A nanobody against a CarD-like bacterial protein

The starting nanobody lay along exposed strands of its target, a CarD-like/TRCF RNAP-interacting domain-containing protein from a Bacillota bacterium.

Target sequence: MSRFYYDNEMAMVYKIGPVVASEVKKKDQDIPTAILVYTDIKITNFRREKIRRTLSEVYPLPDYDLETAKKAFIDNVLSRFLGEAEPISEEKYAALEKRLEPVSK

Starting nanobody: QVQLQESGGGLVQAGGSLRLSCAASGSTIITGVTTWYRQAPGKQREWVATMSLYPFPRYASSVEGRFTLSRDNAKNTVYLQMNSLKPEDTAVYYCNLVYGGIEYWGQGTQVTVSS

Modelled complex:
């Protein structure tokens, strides 16, 4: 599920890709041993540079399942990355992205 | 097949530094997710730091500002630079790699920080 954010202090907009959780296993095992959770983030700054970042984390089984791993990731990883950035609509994201100008001297 | 080799552990005085290495064989580390964990005797395993595909290193609050992840793609190796070491950093440090849906673990390397 994609989300849009505006970091007013840094003059950046974020597009958050879907949060994906998938089971992983050790090579010689048919049962899962951990859960990989990740999301891709597109950052557009006021210089109109597009920067990609991936947030990711690995959660051990049986301590986590897909739901609890995804929730832990959103609460402890994604939320900390976003900090005080304001959630915005897709329309506002598109508008802010287009208004970004190269940095003047 | 992918095998992980940790190295760089040892005994160091408080305030000192060590650099741990996690070298992968048989695959490229740049396309996986590398995580360092540590475990002190009698304690639960603790997350330390994670390096992802489009490098965005993340750190546990207890080590942020003191530990730094880096990656050498040519050597297929992730490094954990540990500065300003404290006795509470004493633990066995484990490297974990998730690549191609498979989780790989190293054997661990002992870090001991004396006061």
């Amino acid at each position: 599920m994609s989300r849009f954010y505006y970091d007013n202090e840094m003059a950046m907009v974020y597009k958050i890709g879907p949060v994906v959780a998938s089971e992983v296993k050790k090579k010689d095992q048919d049962i899962p041993t951990a859960i990989l959770v990740y999301t891709d983030i597109k950052i557009t700054n006021f210089r109109r540079e597009k920067i990609r970042r991936t947030l990711s984390e690995v959660y051990p089984l049986p301590d986590y399942d897909l739901e609890t791993a995804k929730k832990a990731f959103i609460d402890n990883v994604l939320s900390r990355f976003l900090g005080e950035a304001e959630p915005i609509s897709e329309e506002k994201y598109a508008a802010l992205e287009k208004r970004l100008e190269p940095v003047s001297k | 097949q992918v095998q992980l080799q940790e190295s760089g552990g040892g005994l160091v005085q408080a305030g000192g530094s060590l650099r741990l290495s996690c070298a992968a064989s048989g695959s490229t580390i740049i396309t996986g997710v590398t995580t360092w964990y540590r475990q002190a005797p009698g304690k639960q395993r603790e997350w330390v730091a994670t390096m992802s595909l489009y490098p965005f290193p993340r750190y546990a609050s207890s080590v942020e500002g003191r530990f730094t992840l880096s990656r050498d793609n040519a050597k297929n190796t992730v490094y954990l630079q540990m500065n300003s070491l404290k006795p509470e950093d004493t633990a066995v440090y484990y490297c974990n790699l998730v690549y191609g849906g498979i989780e790989y673990w190293g054997q661990g390397t002992q870090v001991t920080v004396s006061s």

Numbering is sequential along each chain, without an antibody scheme. The binder's CDR2 ran beside target residues Arg52 to Glu57, where binder Arg58 formed a salt bridge with target Glu57. CDR3 made backbone hydrogen bonds to target Lys25. All structures and outcomes here were computed, with each predicted interface assessed in place of a measurement. Each trial modified the incumbent, the best design so far, and was compared with it.

The first trial put asparagine in place of Ser52 and aspartate in place of Tyr54, both in CDR2. The serine had hydrogen-bonded to the target's Thr54 backbone, and the tyrosine to target Arg52. Predicted affinity was essentially unchanged, and the starting design stayed. Asn52 bonded to the target's Ser56 backbone and Asp54 to its Thr54 backbone, perhaps offsetting the bonds lost.

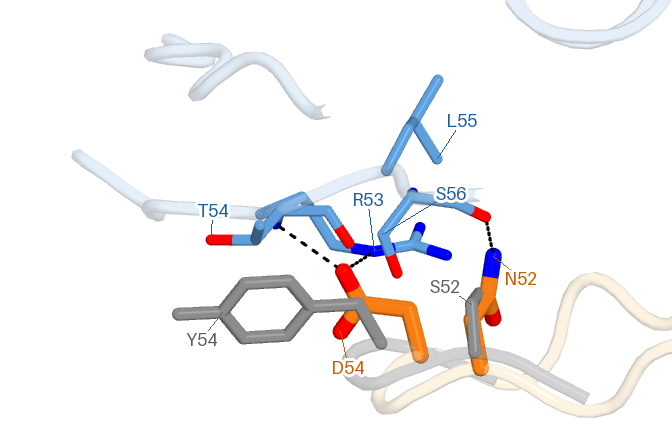
Asparagine in place of Ser52 and aspartate in place of Tyr54 near target Arg53, Thr54 and Ser56, superimposed with old side chains gray, new ones orange and target residues blue. The close-ups each come from a single predicted structure, whose polar contacts are dashed; some don't hold up in repeat predictions, and the text doesn't count them.

The second trial paired aspartate in place of Tyr54 with tyrosine in place of Ile102, a CDR3 residue lying against target Lys25, Lys26 and Lys27. The modelled interface improved, and both mutations were carried forward. Asp54 rested against target Arg53 and Thr54, and Tyr102 against target Lys25 and Lys27. An acid suits basic surroundings and an aromatic ring can shelter lysine's hydrocarbon stem, so either could have helped.

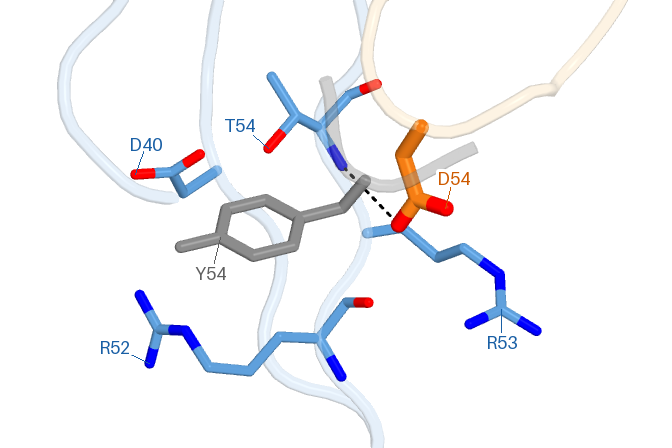
Aspartate in place of Tyr54, beside target Arg52, Arg53 and Thr54.

The third trial tried tyrosine in place of Phe56 and lysine in place of Arg58. The phenylalanine had touched target Leu55 and Phe81, while the arginine paired with target Glu57 and leaned on Val77. The variant came out behind in the prediction, with no reliable placement on the target. Possibly the hydroxyl disfavored a hydrophobic site, or lysine could not reproduce arginine's broad hydrogen bonding.

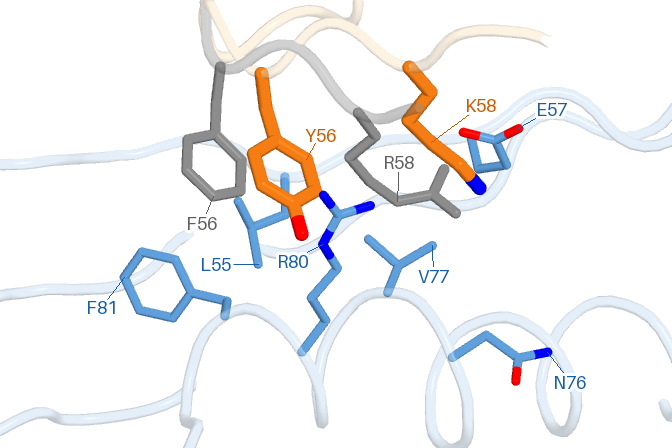
Tyrosine in place of Phe56 and lysine in place of Arg58, near target Leu55, Glu57, Val77 and Phe81.

The fourth trial used isoleucine in place of Val33, a CDR1 contact of target Val58, and phenylalanine in place of Asp54, which adjoined target Arg53 and Thr54. Predicted affinity held about level, and neither was kept. Ile33 met target Leu36 and Ser56, while Phe54 spread across target residues 52 to 54 and made a backbone hydrogen bond to the last. Binder position 54 apparently did not require a charge.

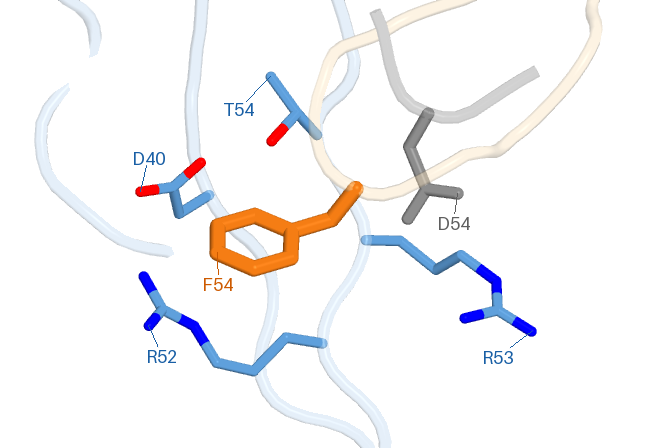
Phenylalanine in place of Asp54, beside target Arg52, Arg53 and Thr54.

The fifth trial introduced isoleucine in place of both Val98 and Tyr102 in CDR3. The valine had nestled among target Val24, Leu36 and Val58, and the tyrosine lay on target Lys25 and Lys27. Predicted affinity was much lower, and the binding mode became uncertain. An extra carbon may have crowded the hydrophobic cluster, or the ring may have been missed.

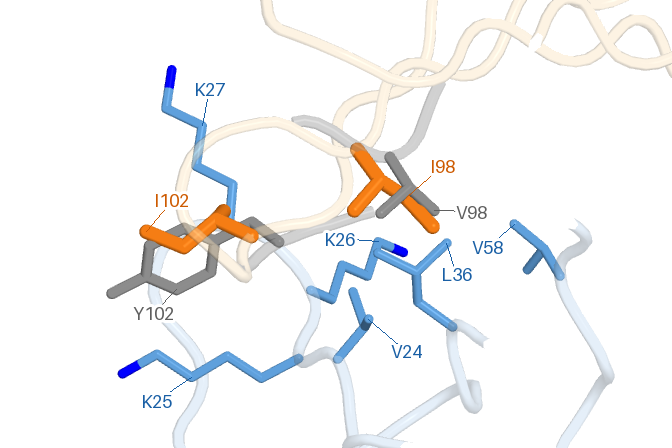
Isoleucine in place of Val98 and Tyr102, near target Val24, Lys25, Lys27, Leu36 and Val58.

The sixth trial combined glutamate in place of Thr50, glutamine in place of Asp54 and tyrosine in place of Arg58. Thr50 and Arg58 had both bonded to target Glu57, and Asp54 had touched target Arg53 and Thr54. By the model, this variant was far less likely to bind, and its position was unresolved. Removing a positive partner from target Glu57 while setting another acid beside it plausibly turned attraction into repulsion.

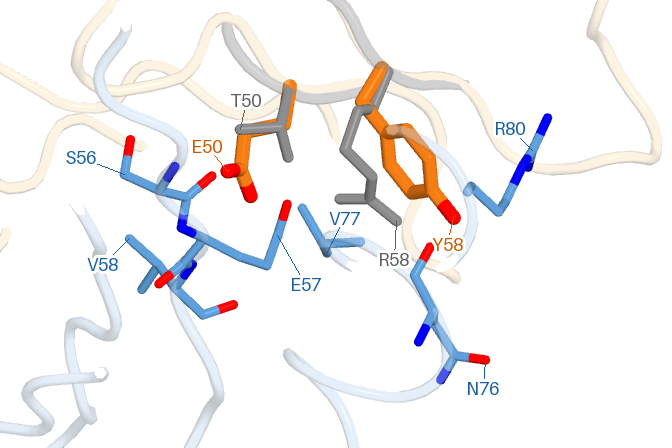
Glutamate in place of Thr50 and tyrosine in place of Arg58, overlaid on the incumbent's pose near target Glu57 and Val77.

The seventh trial brought aspartate in place of Ser52, arginine in place of Tyr102 and proline in place of Glu103. The serine had contacted target Ser56 and the tyrosine target Lys25 and Lys27; the glutamate had bonded to target Thr33 and, backbone to backbone, to Lys25. The modelled interface deteriorated sharply, leaving no dependable contacts. Proline lacks a backbone amide hydrogen and arginine would face like charges, so either might have unsettled CDR3.

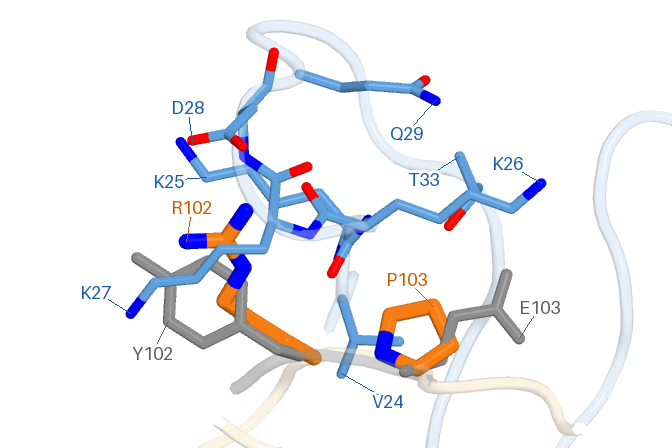
Arginine in place of Tyr102 and proline in place of Glu103, overlaid on the incumbent's pose near target Lys25, Lys27 and Thr33.

The eighth trial placed alanine in place of Phe56, the neighbor of target Leu55 and Phe81, and lysine in place of Tyr104, which only grazed target Lys27. The pair was expected to reduce affinity greatly, and the model could not dock it with confidence. Alanine would leave a hydrophobic patch uncovered, while lysine would add positive charge near a basic loop.

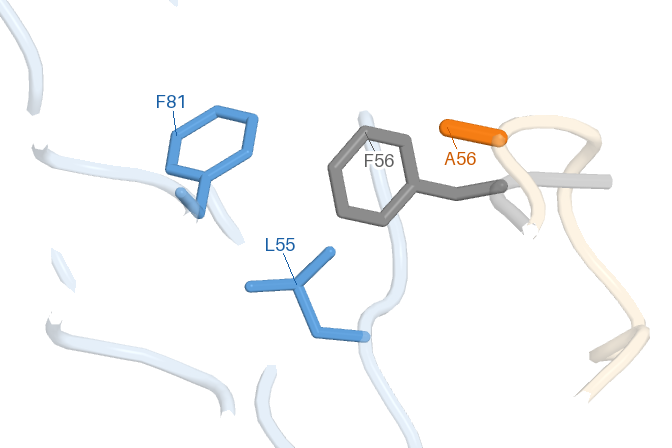
Alanine in place of Phe56, near target Leu55 and Phe81.

The ninth trial had phenylalanine in place of Gly101, whose backbone had bonded to that of target Lys25, and valine in place of Tyr102, which lay along that same lysine. Predicted affinity was lower, with the pose in doubt. Glycine can adopt backbone angles that other residues resist, and the CDR3 turn may have needed them, though the missing tyrosine could also account for the result.

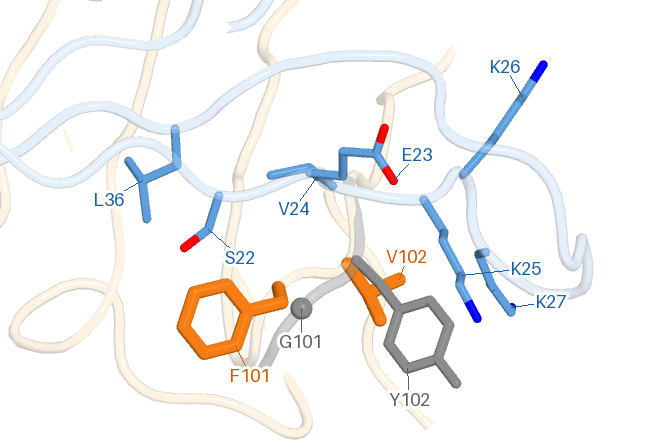
Phenylalanine in place of Gly101 and valine in place of Tyr102, near target Val24, Lys25 and Lys27.

The tenth trial set histidine in place of Leu53, a CDR2 contact of target Thr54, and asparagine in place of Glu103, which had engaged target Lys25, Lys26 and Thr33. This design fell far behind in the prediction and lacked a trustworthy pose. Shorter and uncharged, asparagine may have lost both the reach to target Thr33 and the attraction to nearby lysines. The histidine's share was unknown.

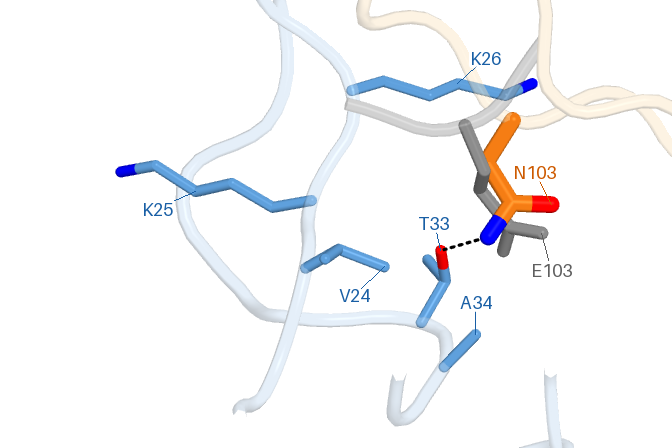
Asparagine in place of Glu103, near target Lys25, Lys26 and Thr33.

The eleventh trial took isoleucine in place of both Val33, which touched target Val58, and Tyr102, which touched target Lys25 and Lys27. The model judged binding much less likely and found no convincing arrangement. Since Ile33 had been tolerated alongside Phe54, suspicion fell on the loss of tyrosine. Yet the starting design had formed an interface with Ile102, so context probably mattered.

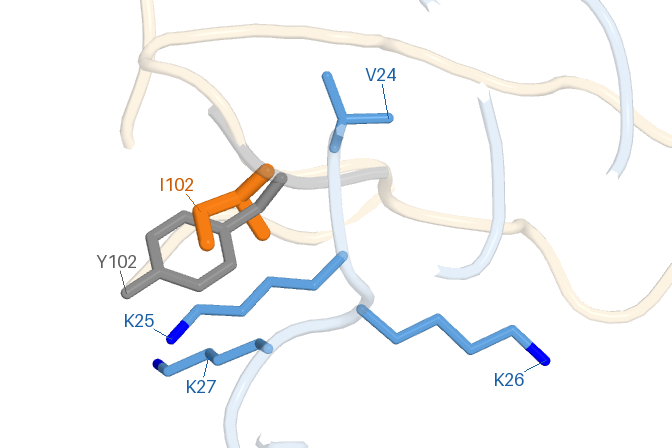
Isoleucine in place of Tyr102, beside target Lys25, Lys26 and Lys27.

The twelfth trial involved threonine in place of Leu53, next to target Thr54, and aspartate in place of Tyr102, against target Lys25 and Lys27. Predicted affinity dropped steeply, and no contacts could be trusted. Complementary charge did not rescue this combination, perhaps because exposed ion pairs gain little in water and aspartate offers little surface for packing.

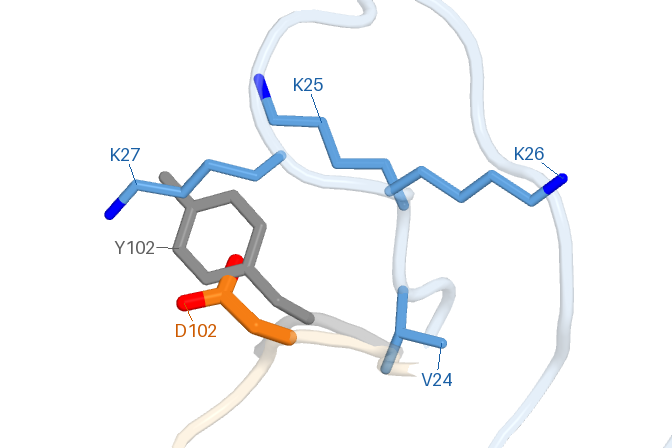
Aspartate in place of Tyr102, overlaid on the incumbent's pose near target Lys25 and Lys27.

The thirteenth trial joined proline in place of Gly101 with isoleucine in place of Tyr102, altering adjacent binder residues that both met target Lys25. The modelled interface deteriorated severely, to the point that its geometry was unclear. Rigid proline may have distorted the backbone pairing, although every mutant that had restored Ile102 had fared similarly.

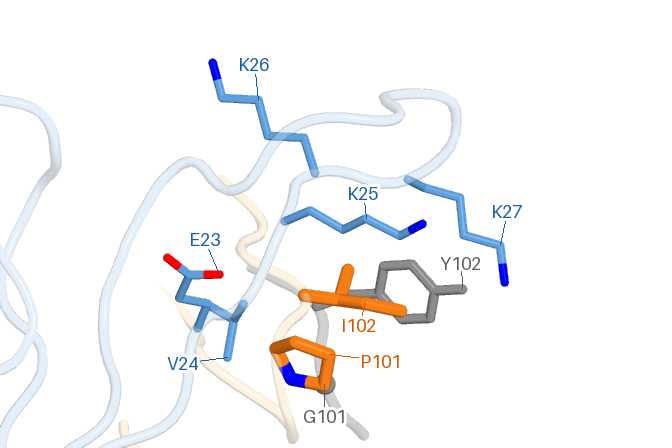
Proline in place of Gly101 and isoleucine in place of Tyr102, overlaid on the incumbent's pose near target Lys25 and Lys27.

The fourteenth trial comprised valine in place of Thr35, leucine in place of Thr50 and asparagine in place of Ser52. Thr35, in CDR1, had scarcely reached target Val58; Thr50 had hydrogen-bonded to target Glu57, and Ser52 had touched target Ser56. Together they were expected to enhance affinity greatly, and all three entered the incumbent. Val35 settled against target Val58, Leu50 covered target Ser56 and Glu57, and Asn52 bonded to target Ser56 and the Thr54 backbone. Binder Trp47 now hydrogen-bonded to target Glu57, and binder Asp54 formed a salt bridge with target Arg53. Fuller hydrophobic packing bordered by polar bonds probably outweighed the lost contacts with target Arg80 and Phe81. No single mutation could be credited, and Asn52 had earlier appeared without a net gain.

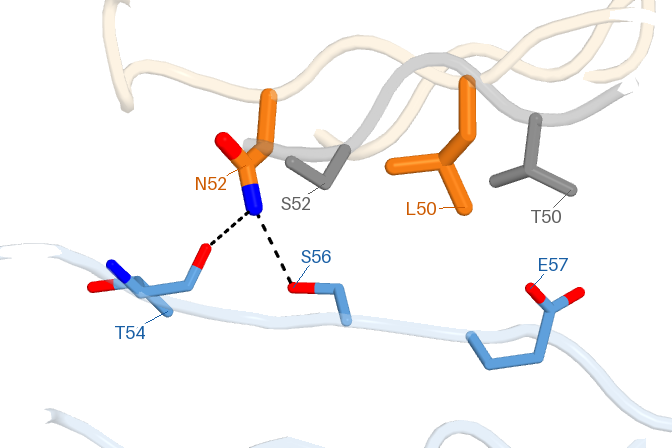
Leucine in place of Thr50 and asparagine in place of Ser52, beside target Thr54, Ser56 and Glu57.

The fifteenth trial featured proline in place of Leu53 and alanine in place of Pro57, two CDR2 residues that by then made no consistent contact with the target. The variant came out ahead in the prediction and became the incumbent. Neither new residue engaged the target steadily, but binder Phe56 shifted from target Arg53 to Leu55 and Val77. Relocating the proline may have shaped the loop to present this ring to a more hydrophobic site.

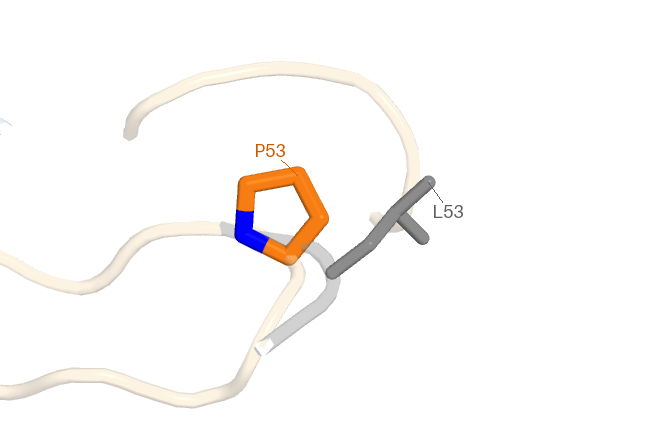
Proline in place of Leu53, with no target residue close enough to be drawn.

The sixteenth trial tested isoleucine in place of Phe56, which lay against target Leu55 and Val77, and glutamine in place of Tyr102, still on target Lys25 and Lys27. Predicted affinity was far lower, and the model settled on no credible complex. Both contact regions had lost a flat aromatic face, which branched or flexible side chains perhaps could not imitate.

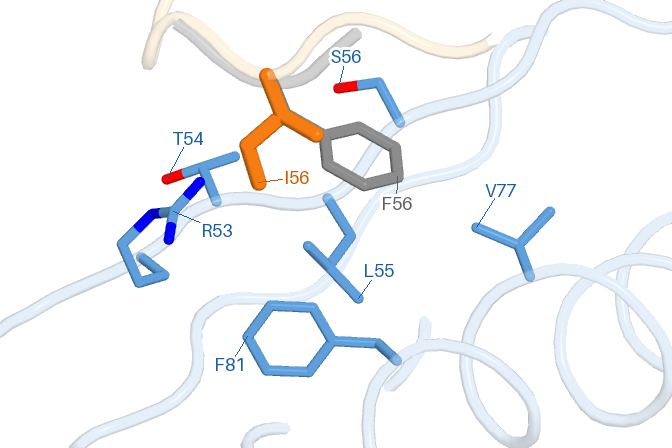
Isoleucine in place of Phe56, overlaid on the incumbent's pose near target Leu55, Val77 and Phe81.

The seventeenth trial carried serine in place of Leu50, tyrosine in place of Asp54 and lysine in place of Gly101. The leucine had covered target Ser56 and Glu57, the aspartate had paired with target Arg53, and the glycine had bonded to the target's Lys25 backbone. The design came out far behind in the prediction, its placement uncertain. Lost packing, a lost salt bridge and a lysine beside target lysines could each have contributed.

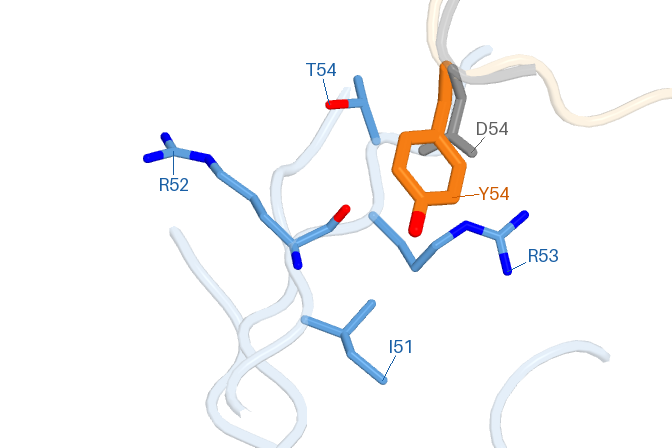
Tyrosine in place of Asp54, overlaid on the incumbent's pose near target Arg52, Arg53 and Thr54.

The best design overall was that of the fifteenth trial, carrying Val35, Leu50, Asn52, Pro53, Asp54, Ala57 and Tyr102. Its interface was confidently modelled, and its predicted affinity was much higher than at the start.

Final sequence: QVQLQESGGGLVQAGGSLRLSCAASGSTIITGVTVWYRQAPGKQREWVALMNPDPFARYASSVEGRFTLSRDNAKNTVYLQMNSLKPEDTAVYYCNLVYGGYEYWGQGTQVTVSS

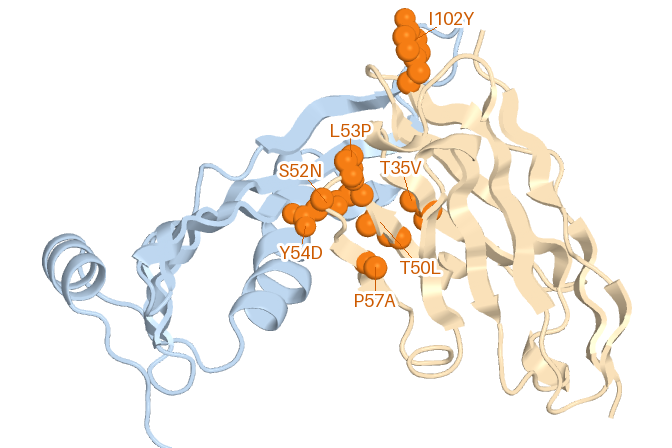
The final complex, with the target pale blue, the binder pale orange and side chains that differ from the start as orange spheres.

The predictions favored a hydrophobic center flanked by hydrogen bonds to the target's strands. Binder valines 33, 35 and 98 converged on target Val58, with Leu50 over target Ser56 and Glu57. In CDR2, the preferred set was Asn52 for hydrogen bonding, Asp54 opposite target Arg53, aromatic Phe56 against target Leu55 and Val77, and Arg58 paired with target Glu57, with Pro53 and Ala57 probably shaping the loop. In CDR3, it was Gly101 and Glu103 bonding to the target's Lys25 backbone, with the ring of Tyr102 along target Lys25 and Lys27.

The predictions disfavored an acid beside target Glu57, added positive charge near the target's lysines, and every variant that replaced binder Phe56, Arg58, Gly101, Tyr102 or Glu103. Because the mutations always came in groups, these preferences were firmer for the combinations than for any one residue.